The target was the bacterial 3-hydroxyacyl-[acyl-carrier-protein] dehydratase FabZ.

Target sequence: MNREALKRIMPHREPMLLLDEAVVVNETTAHATVRLRGDEFFLQGHFPGNPVLPGVIQCEMMAQACAVLLGEGGKKIPYFTGIREAKFRAPIRPGDLLKIEAVLTRTRAPFYFAKAQIRVANRLAAEAEISFALMEDT

Starting nanobody, numbered sequentially along its chain: QWQLVESGGGLVQAGGSLRLSCTASGFTFSEYWMGWYRQTAGNEREWVAFITPEGIPIYADSVKGRFTISRDNAKNTVYLQMNSLKPEDTAVYYCAAFSPEDQTLSWGQGTPVTVSS

Structure prediction before any mutation:
């Protein structure tokens, strides 16, 4: 799925649709990719002359990969209920290709729990445990 | 030692109403998502309704428009007003608490609701 296909299954839109491509691997696993270009808004001022992907944006990327699994067609709004055990193990910089894996570990509707990871050049760069609820668009 | 204690279950005719209550103790009630699940014999528990700490409700499609969830943080109590009850609403109803801080979901002992045709 490219960005246009992602807009059909997710409520996220530019400039906050952060994934470039995604695939549903199975019922519990999605893979996504992001090429960090360097001109993205969240790199402006973070930091001048030394752009580094903010950790909070890494968490959002991992959460969007989780949202791919739910396939709600953009009808419901995923809301964070928590982010746990977030670890940022290596800086991510312009030019990097981010490979994101999201795995649903527990489902108790309306709550969903996942583990997610970001790898760059096969190195683990970030990971987190994510929970969210699907809420009505009202 | 936290607790969730449900009350208000019973037998009611189809089309009738019941109000369930759940009183919580042993935790900071105002910080939790509070809600209800229900379970019929031989099936998994299904969610019914949840309400955020700020009072924003969400409902399962099967009960939307018929059930109303509310909370009273001063009394550590969550309520489920069940109107226009149907036989398929027959279940054991469990009060539930979700902690965003540690991502845990807990529930009480349950209160049975029977809706007769």
């Amino acid at each position: 799925m490219n960005r246009e296909a992602l807009k059909r299954i997710m409520p996220h839109r530019e400039p906050m649709l952060l994934l470039d491509e995604a695939v549903v691997v199975n019922e519990t696993t999605a893979h996504a990719t992001v090429r960090l270009r360097g001109d993205e808004f969240f790199l402006q001022g973070h930091f001048p002359g030394n752009p580094v992907l903010p950790g909070v944006i890494q968490c959002e990327m991992m959460a969007q990969a989780c949202a791919v699994l739910l396939g709600e067609g953009g009808k419901k709004i995923p809301y964070f209920t928590g982010i746990r055990e977030a670890k940022f193990r290596a800086p991510i910089r312009p030019g990097d290709l981010l490979k994101i894996e999201a795995v649903l570990t527990r489902t108790r509707a309306p709550f969903y729990f996942a583990k997610a990871q970001i790898r760059v050049a096969n190195r683990l760069a970030a990971e987190a445990e994510i929970s969210f609820a699907l809420m009505e668009d009202t | 030692q936290w607790q969730l204690v449900e009350s208000g279950g019973g037998l009611v005719q189809a089309g009738g109403s019941l109000r369930l209550s759940c009183t919580a103790s042993g935790f900071t009630f105002s910080e939790y998502w509070m809600g209800w699940y229900r379970q019929t014999a031989g099936n998994e528990r299904e969610w019914v309704a949840f309400i955020t700490p700020e009072g924003i409700p969400i409902y399962a499609d099967s009960v939307k428009g018929r059930f109303t969830i509310s909370r009273d943080n001063a009394k550590n109590t969550v309520y489920l007003q069940m109107n226009s009850l149907k036989p398929e609403d027959t279940a054991v109803y469990y009060c539930a608490a979700f902690s965003p801080e540690d991502q845990t979901l807990s529930w009480g002992q349950g209160t049975p609701v029977t809706v007769s045709s």

All structures and binding effects described here were predicted by computation, and none was measured experimentally.

## Design 1: E101->A and D102->E

The CDR3 mutations E101->A and D102->E were together predicted to be neutral. Both positions only grazed target R84, before and after. Removing an acid near an arginine can be costly, but E101 had formed no salt bridge, so there was probably little to lose. The starting nanobody remained the parent, the sequence from which the next design was made.

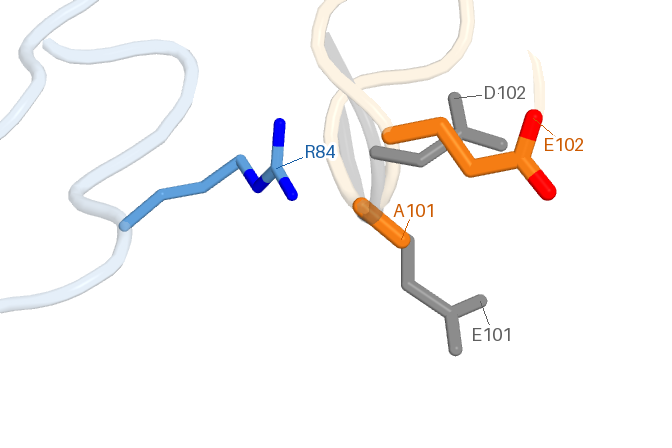
E101->A and D102->E near target R84, with old side chains in gray, new ones in orange and the target in blue. Each close-up shows one of several predicted models, with close polar atoms joined by dashes; the discussion ignores those that don't recur across predictions.

## Design 2: F98->V

With F98->V in CDR3, predicted affinity was lower, and the parent was kept. The phenylalanine had rested against target T81, F111 and F113, whereas the shorter valine reached only the two aromatic rings. Elsewhere, binder I58 lost its contact with target P110, and binder Q103 its hydrogen bond to target S131. The ring at 98 may therefore have helped seat the nanobody as a whole.

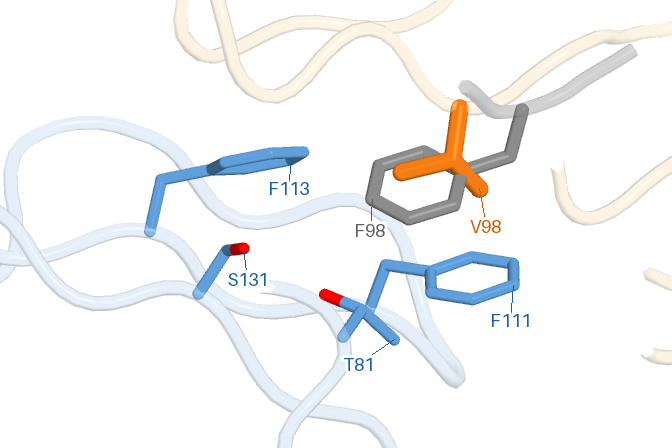
F98->V with target T81, F111, F113 and S131.

## Design 3: Q103->W

Q103->W, also in CDR3, was predicted to be beneficial and gave the new parent. Glutamine had lain against target R84, F113 and S131, hydrogen bonding to the serine. Tryptophan preserved these interactions and extended over target G82, I83, E129 and I130, while its backbone gained a hydrogen bond to target R106. The broad indole ring probably suited these strands because it could cover more surface while still offering a hydrogen bond donor.

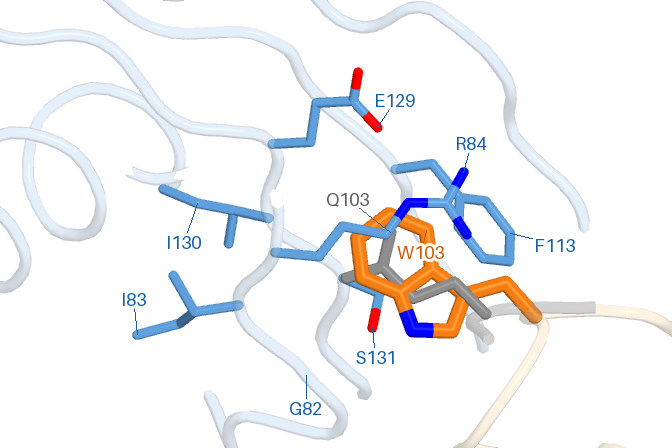
Q103->W with target G82, I83, R84, F113 and E129 through S131.

## Design 4: W33->V

The CDR1 mutation W33->V was predicted to be severely damaging and was discarded. In the parent, W33 had spanned target Y79, T81, F111 and A133. The valine design could not be placed reliably on the target, so its contacts were unknown. A small branched side chain plausibly left too much of this mostly nonpolar patch uncovered.

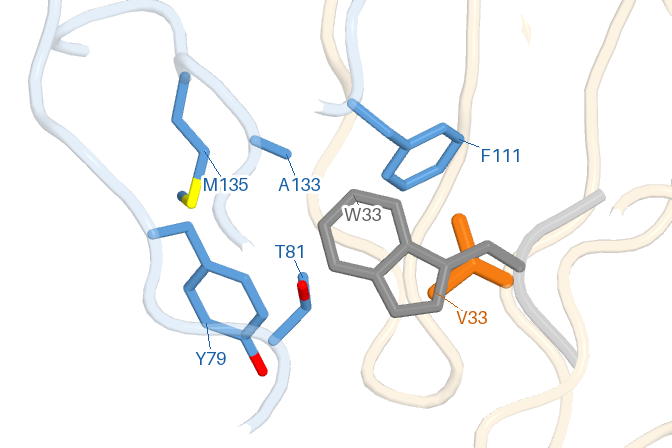
W33->V with target Y79, T81, F111, A133 and M135.

## Design 5: Y59->F

Y59->F in CDR2 was predicted to be harmless but offered no gain, so the parent stood. Either ring made only glancing contact with target K76 and E136. Because the mutation removed just a hydroxyl, that group appeared to contribute little.

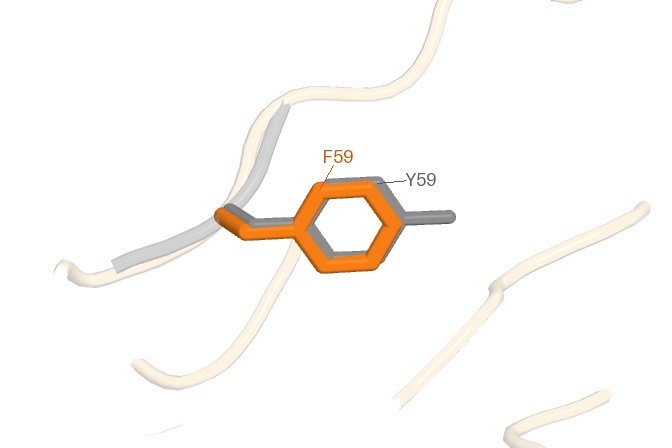
Y59->F, with no target residue near enough to be drawn.

## Design 6: T52->S and W103->Q

Combining T52->S in CDR2 with the reversion W103->Q was expected to give a weaker binder, and neither was retained. Serine gave up the threonine's marginal contact with target M135. Glutamine covered only target R84, F113 and S131, without the hydrogen bonds to R106 and S131. Binder W33 also lost target A133, and a salt bridge between binder D61 and target K76 disappeared. In light of design 3, losing the indole was the likelier cause, though serine may have contributed.

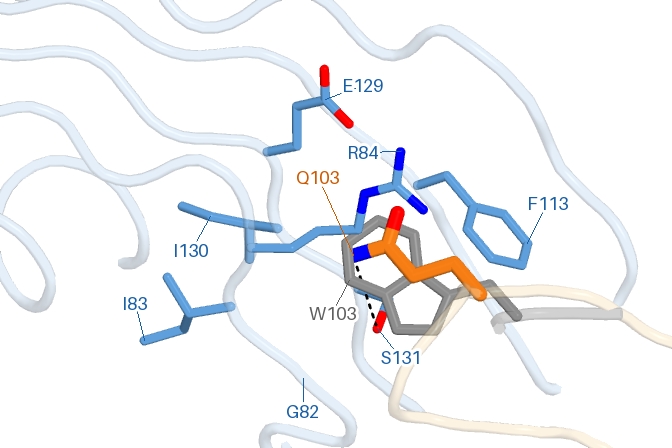
W103->Q with target G82, I83, R84, F113 and E129 through S131.

## Design 7: T52->F and W103->T

Predicted affinity was far lower with T52->F and W103->T, and both were dropped. Phenylalanine reached target Y79 and M135, where threonine had only brushed M135. At 103, however, the footprint shrank to target F113 and the backbone hydrogen bond to target R106. The new packing may have been too little to compensate, or the bulky F52 may itself have been unfavorable. The double mutation could not separate these explanations.

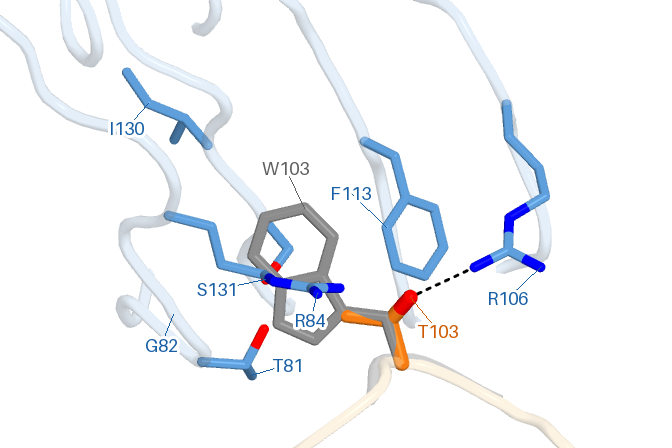
W103->T with target T81, G82, R84, R106, F113, I130 and S131.

## Design 8: I58->T

I58->T in CDR2 was predicted to be advantageous, and it joined W103 in the parent. Isoleucine had made nonpolar contact with target P110 and M135. Threonine stayed against M135 and added a hydrogen bond to the backbone of target L134, something a hydrocarbon side chain could not do.

The surroundings changed as well. Binder W47 met target K76, the backbone of binder Y59 hydrogen bonded to target K76 and E136, and binder D61 no longer sat close to the like-charged target E136. A smaller, polar residue seemed to let this edge of the interface settle into a better fit.

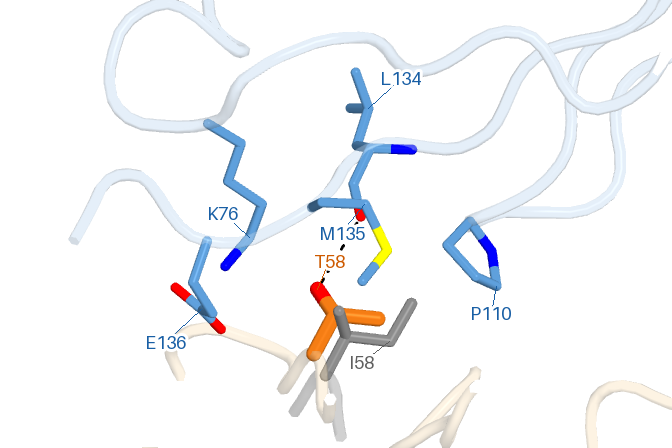
I58->T with target K76, P110, L134, M135 and E136.

## Design 9: W103->H

W103->H was predicted to be deleterious and was not adopted. Histidine hydrogen bonded to target R84 and S131, leaned on R84 and F113, and kept the backbone bond to R106. It fell short of target G82, E129 and I130, however, and binder D61 lost its salt bridge to target K76. Polar contacts from a smaller ring apparently could not replace the indole's coverage.

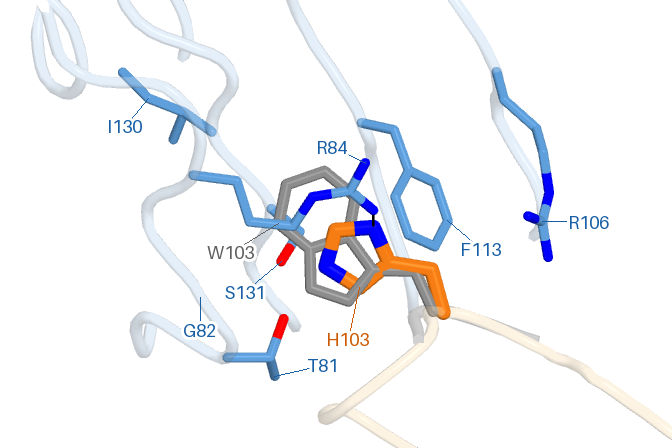
W103->H with target T81, G82, R84, R106, F113, I130 and S131.

## Design 10: T52->S and W103->M

The pairing of T52->S with W103->M was predicted to be harmful, leaving the parent unchanged. Binder T52 had by now settled against target M135, but serine found no stable partner. Methionine retained target G82, R84, F113 and S131 and the backbone bond to R106, yet lost E129, I130 and the hydrogen bond to S131. New contacts from binder T58 to target P110 and from binder P100 to target T81 did not appear to offset this. Either mutation could have been responsible.

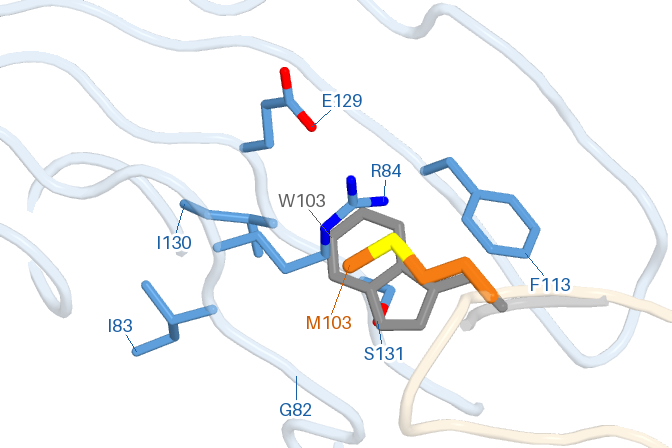
W103->M with target G82, I83, R84, F113 and E129 through S131.

## Design 11: I56->R

I56->R in CDR2 was predicted to be tolerated, with no advantage that would displace the parent. Isoleucine had sat against target M135, while arginine instead hydrogen bonded to the backbone of target E136. The trade of nonpolar packing for a polar interaction seemed roughly even.

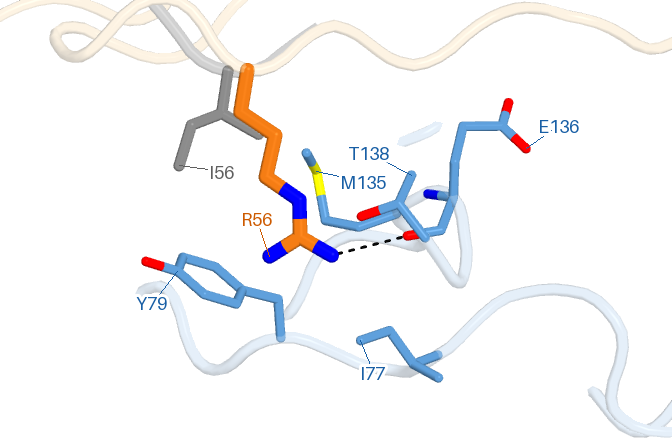
I56->R with target I77, Y79, M135, E136 and T138.

## Design 12: F50->L and P57->K

A nanobody carrying F50->L and P57->K in CDR2 was expected to be a weaker binder and was set aside. Leucine kept the phenylalanine's contacts with target P110 and F111 and added M135, while position 57 stayed at the fringe of target M135 and E136. These local contacts did not explain the result.

The neighbors offered a possible reason. Binder T58 switched its hydrogen bond from the backbone of target L134 to that of E136, and binder I56 gained target Y79, but binder W47 and Y59 lost their interactions with target K76. One or both mutations may have disturbed the arrangement that arrived with T58.

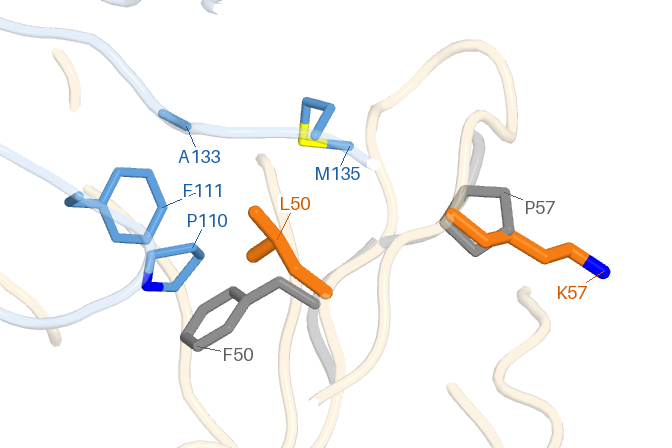
F50->L and P57->K with target P110, F111, A133 and M135.

## Design 13: W103->M

Made alone, W103->M lowered predicted affinity, so tryptophan stayed. Methionine again covered target G82, R84, F113 and S131 without reaching E129 or I130, and this time the hydrogen bonds to both R106 and S131 were absent. Binder P100 again picked up target T81. Thus methionine was enough to cause a predicted loss without the serine of design 10, perhaps because a flexible chain was a poor substitute for a rigid, flat ring.

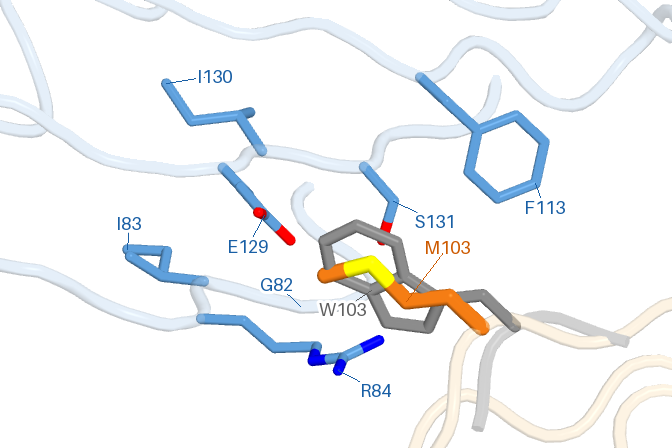
W103->M beside target G82 through R84, F113, E129, I130 and S131.

## Design 14: W103->I

W103->I was predicted to be damaging and was not carried forward. Of the tryptophan's target partners only F113 remained, although binder P100 gained contact with target T81. Hydrophobicity alone seemed insufficient here, since isoleucine lacked both the indole's reach and its hydrogen bond donor.

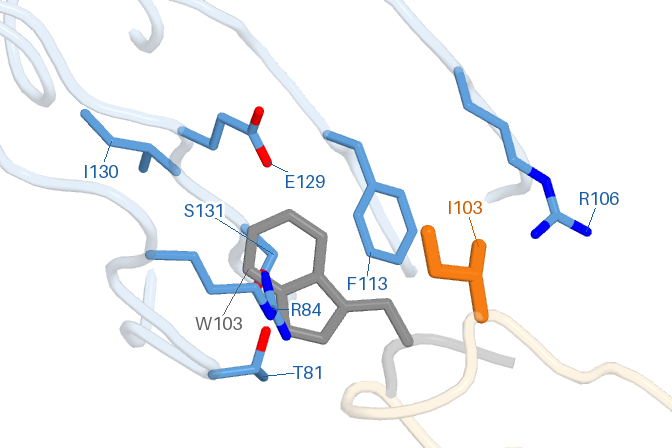
W103->I with target T81, R84, R106, F113 and E129 through S131.

## Design 15: W103->Y

With W103->Y, the design was expected to be a weaker binder than the parent, which was retained. Tyrosine lay against target R84, F113 and S131 and preserved the backbone bond to R106. It missed target G82, E129 and I130 and made no hydrogen bond to S131. Even an aromatic residue with a donor fell short, suggesting that the size and shape of the fused rings mattered.

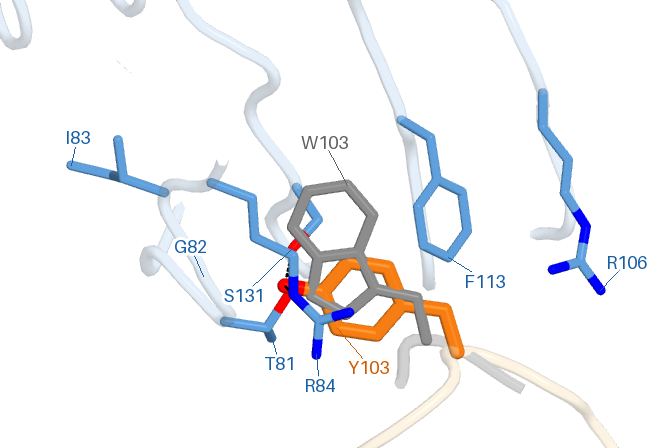
W103->Y with target T81 through R84, R106, F113 and S131.

## Design 16: D102->R and L105->F

Together, D102->R and L105->F in CDR3 were predicted to be helpful, and both were kept. Despite the charge reversal, position 102 still only skimmed target R84. Leucine at 105 had contacted just target R108 in the parent, whereas phenylalanine engaged R106, R108, F111 and F113. Aromatic rings can pack well with both arginines and other rings, which made F105 the more plausible source of the gain, but neither mutation was tested alone.

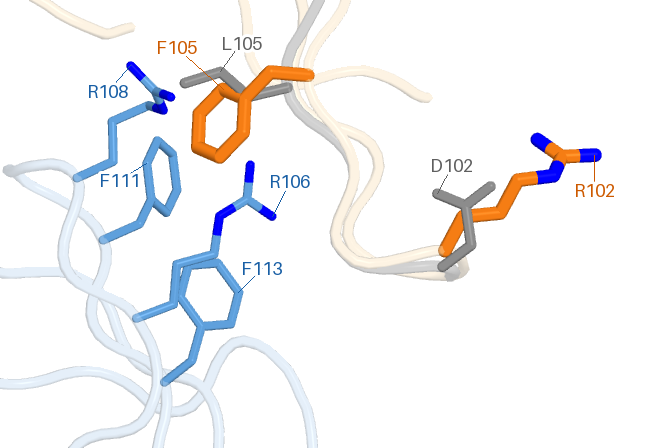
L105->F and D102->R with target R106, R108, F111 and F113.

## The final design

Design 16 was the best overall, with much higher predicted affinity than the starting nanobody and a confidently modelled interface. It carried I58->T, D102->R, Q103->W and L105->F.

Final sequence: QWQLVESGGGLVQAGGSLRLSCTASGFTFSEYWMGWYRQTAGNEREWVAFITPEGIPTYADSVKGRFTISRDNAKNTVYLQMNSLKPEDTAVYYCAAFSPERWTFSWGQGTPVTVSS

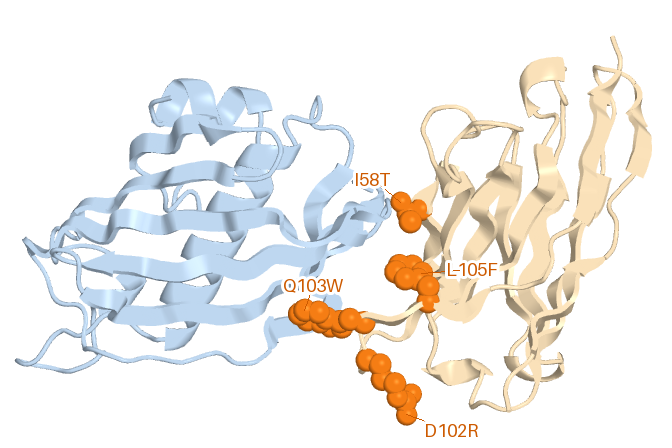
The final complex, with the target in pale blue, the binder in pale orange and side chains that differ from the start as orange spheres.

The predictions favored a binder that covered FabZ's strands with large aromatic side chains. On the binder, these were W33 over target T81, F111 and A133; F98 over target T81, F111 and F113; and W103 across target G82, R84, F113 and E129 through S131. Binder F105 probably extended this cluster toward target R106 and R108. Alongside it, binder F50 covered target P110 and F111, while framework residues Y37, W47 and W107, which were never varied, met target R108 through P110.

Near target L134 through E136, the predictions favored a small hydrogen-bonding threonine at binder position 58. They tolerated the mutations tried at 56, 59, 101 and 102. They argued against shrinking W33 or F98 to valine, combining F50->L with P57->K, or replacing W103 with any of the smaller residues tried, whether polar, aliphatic or aromatic.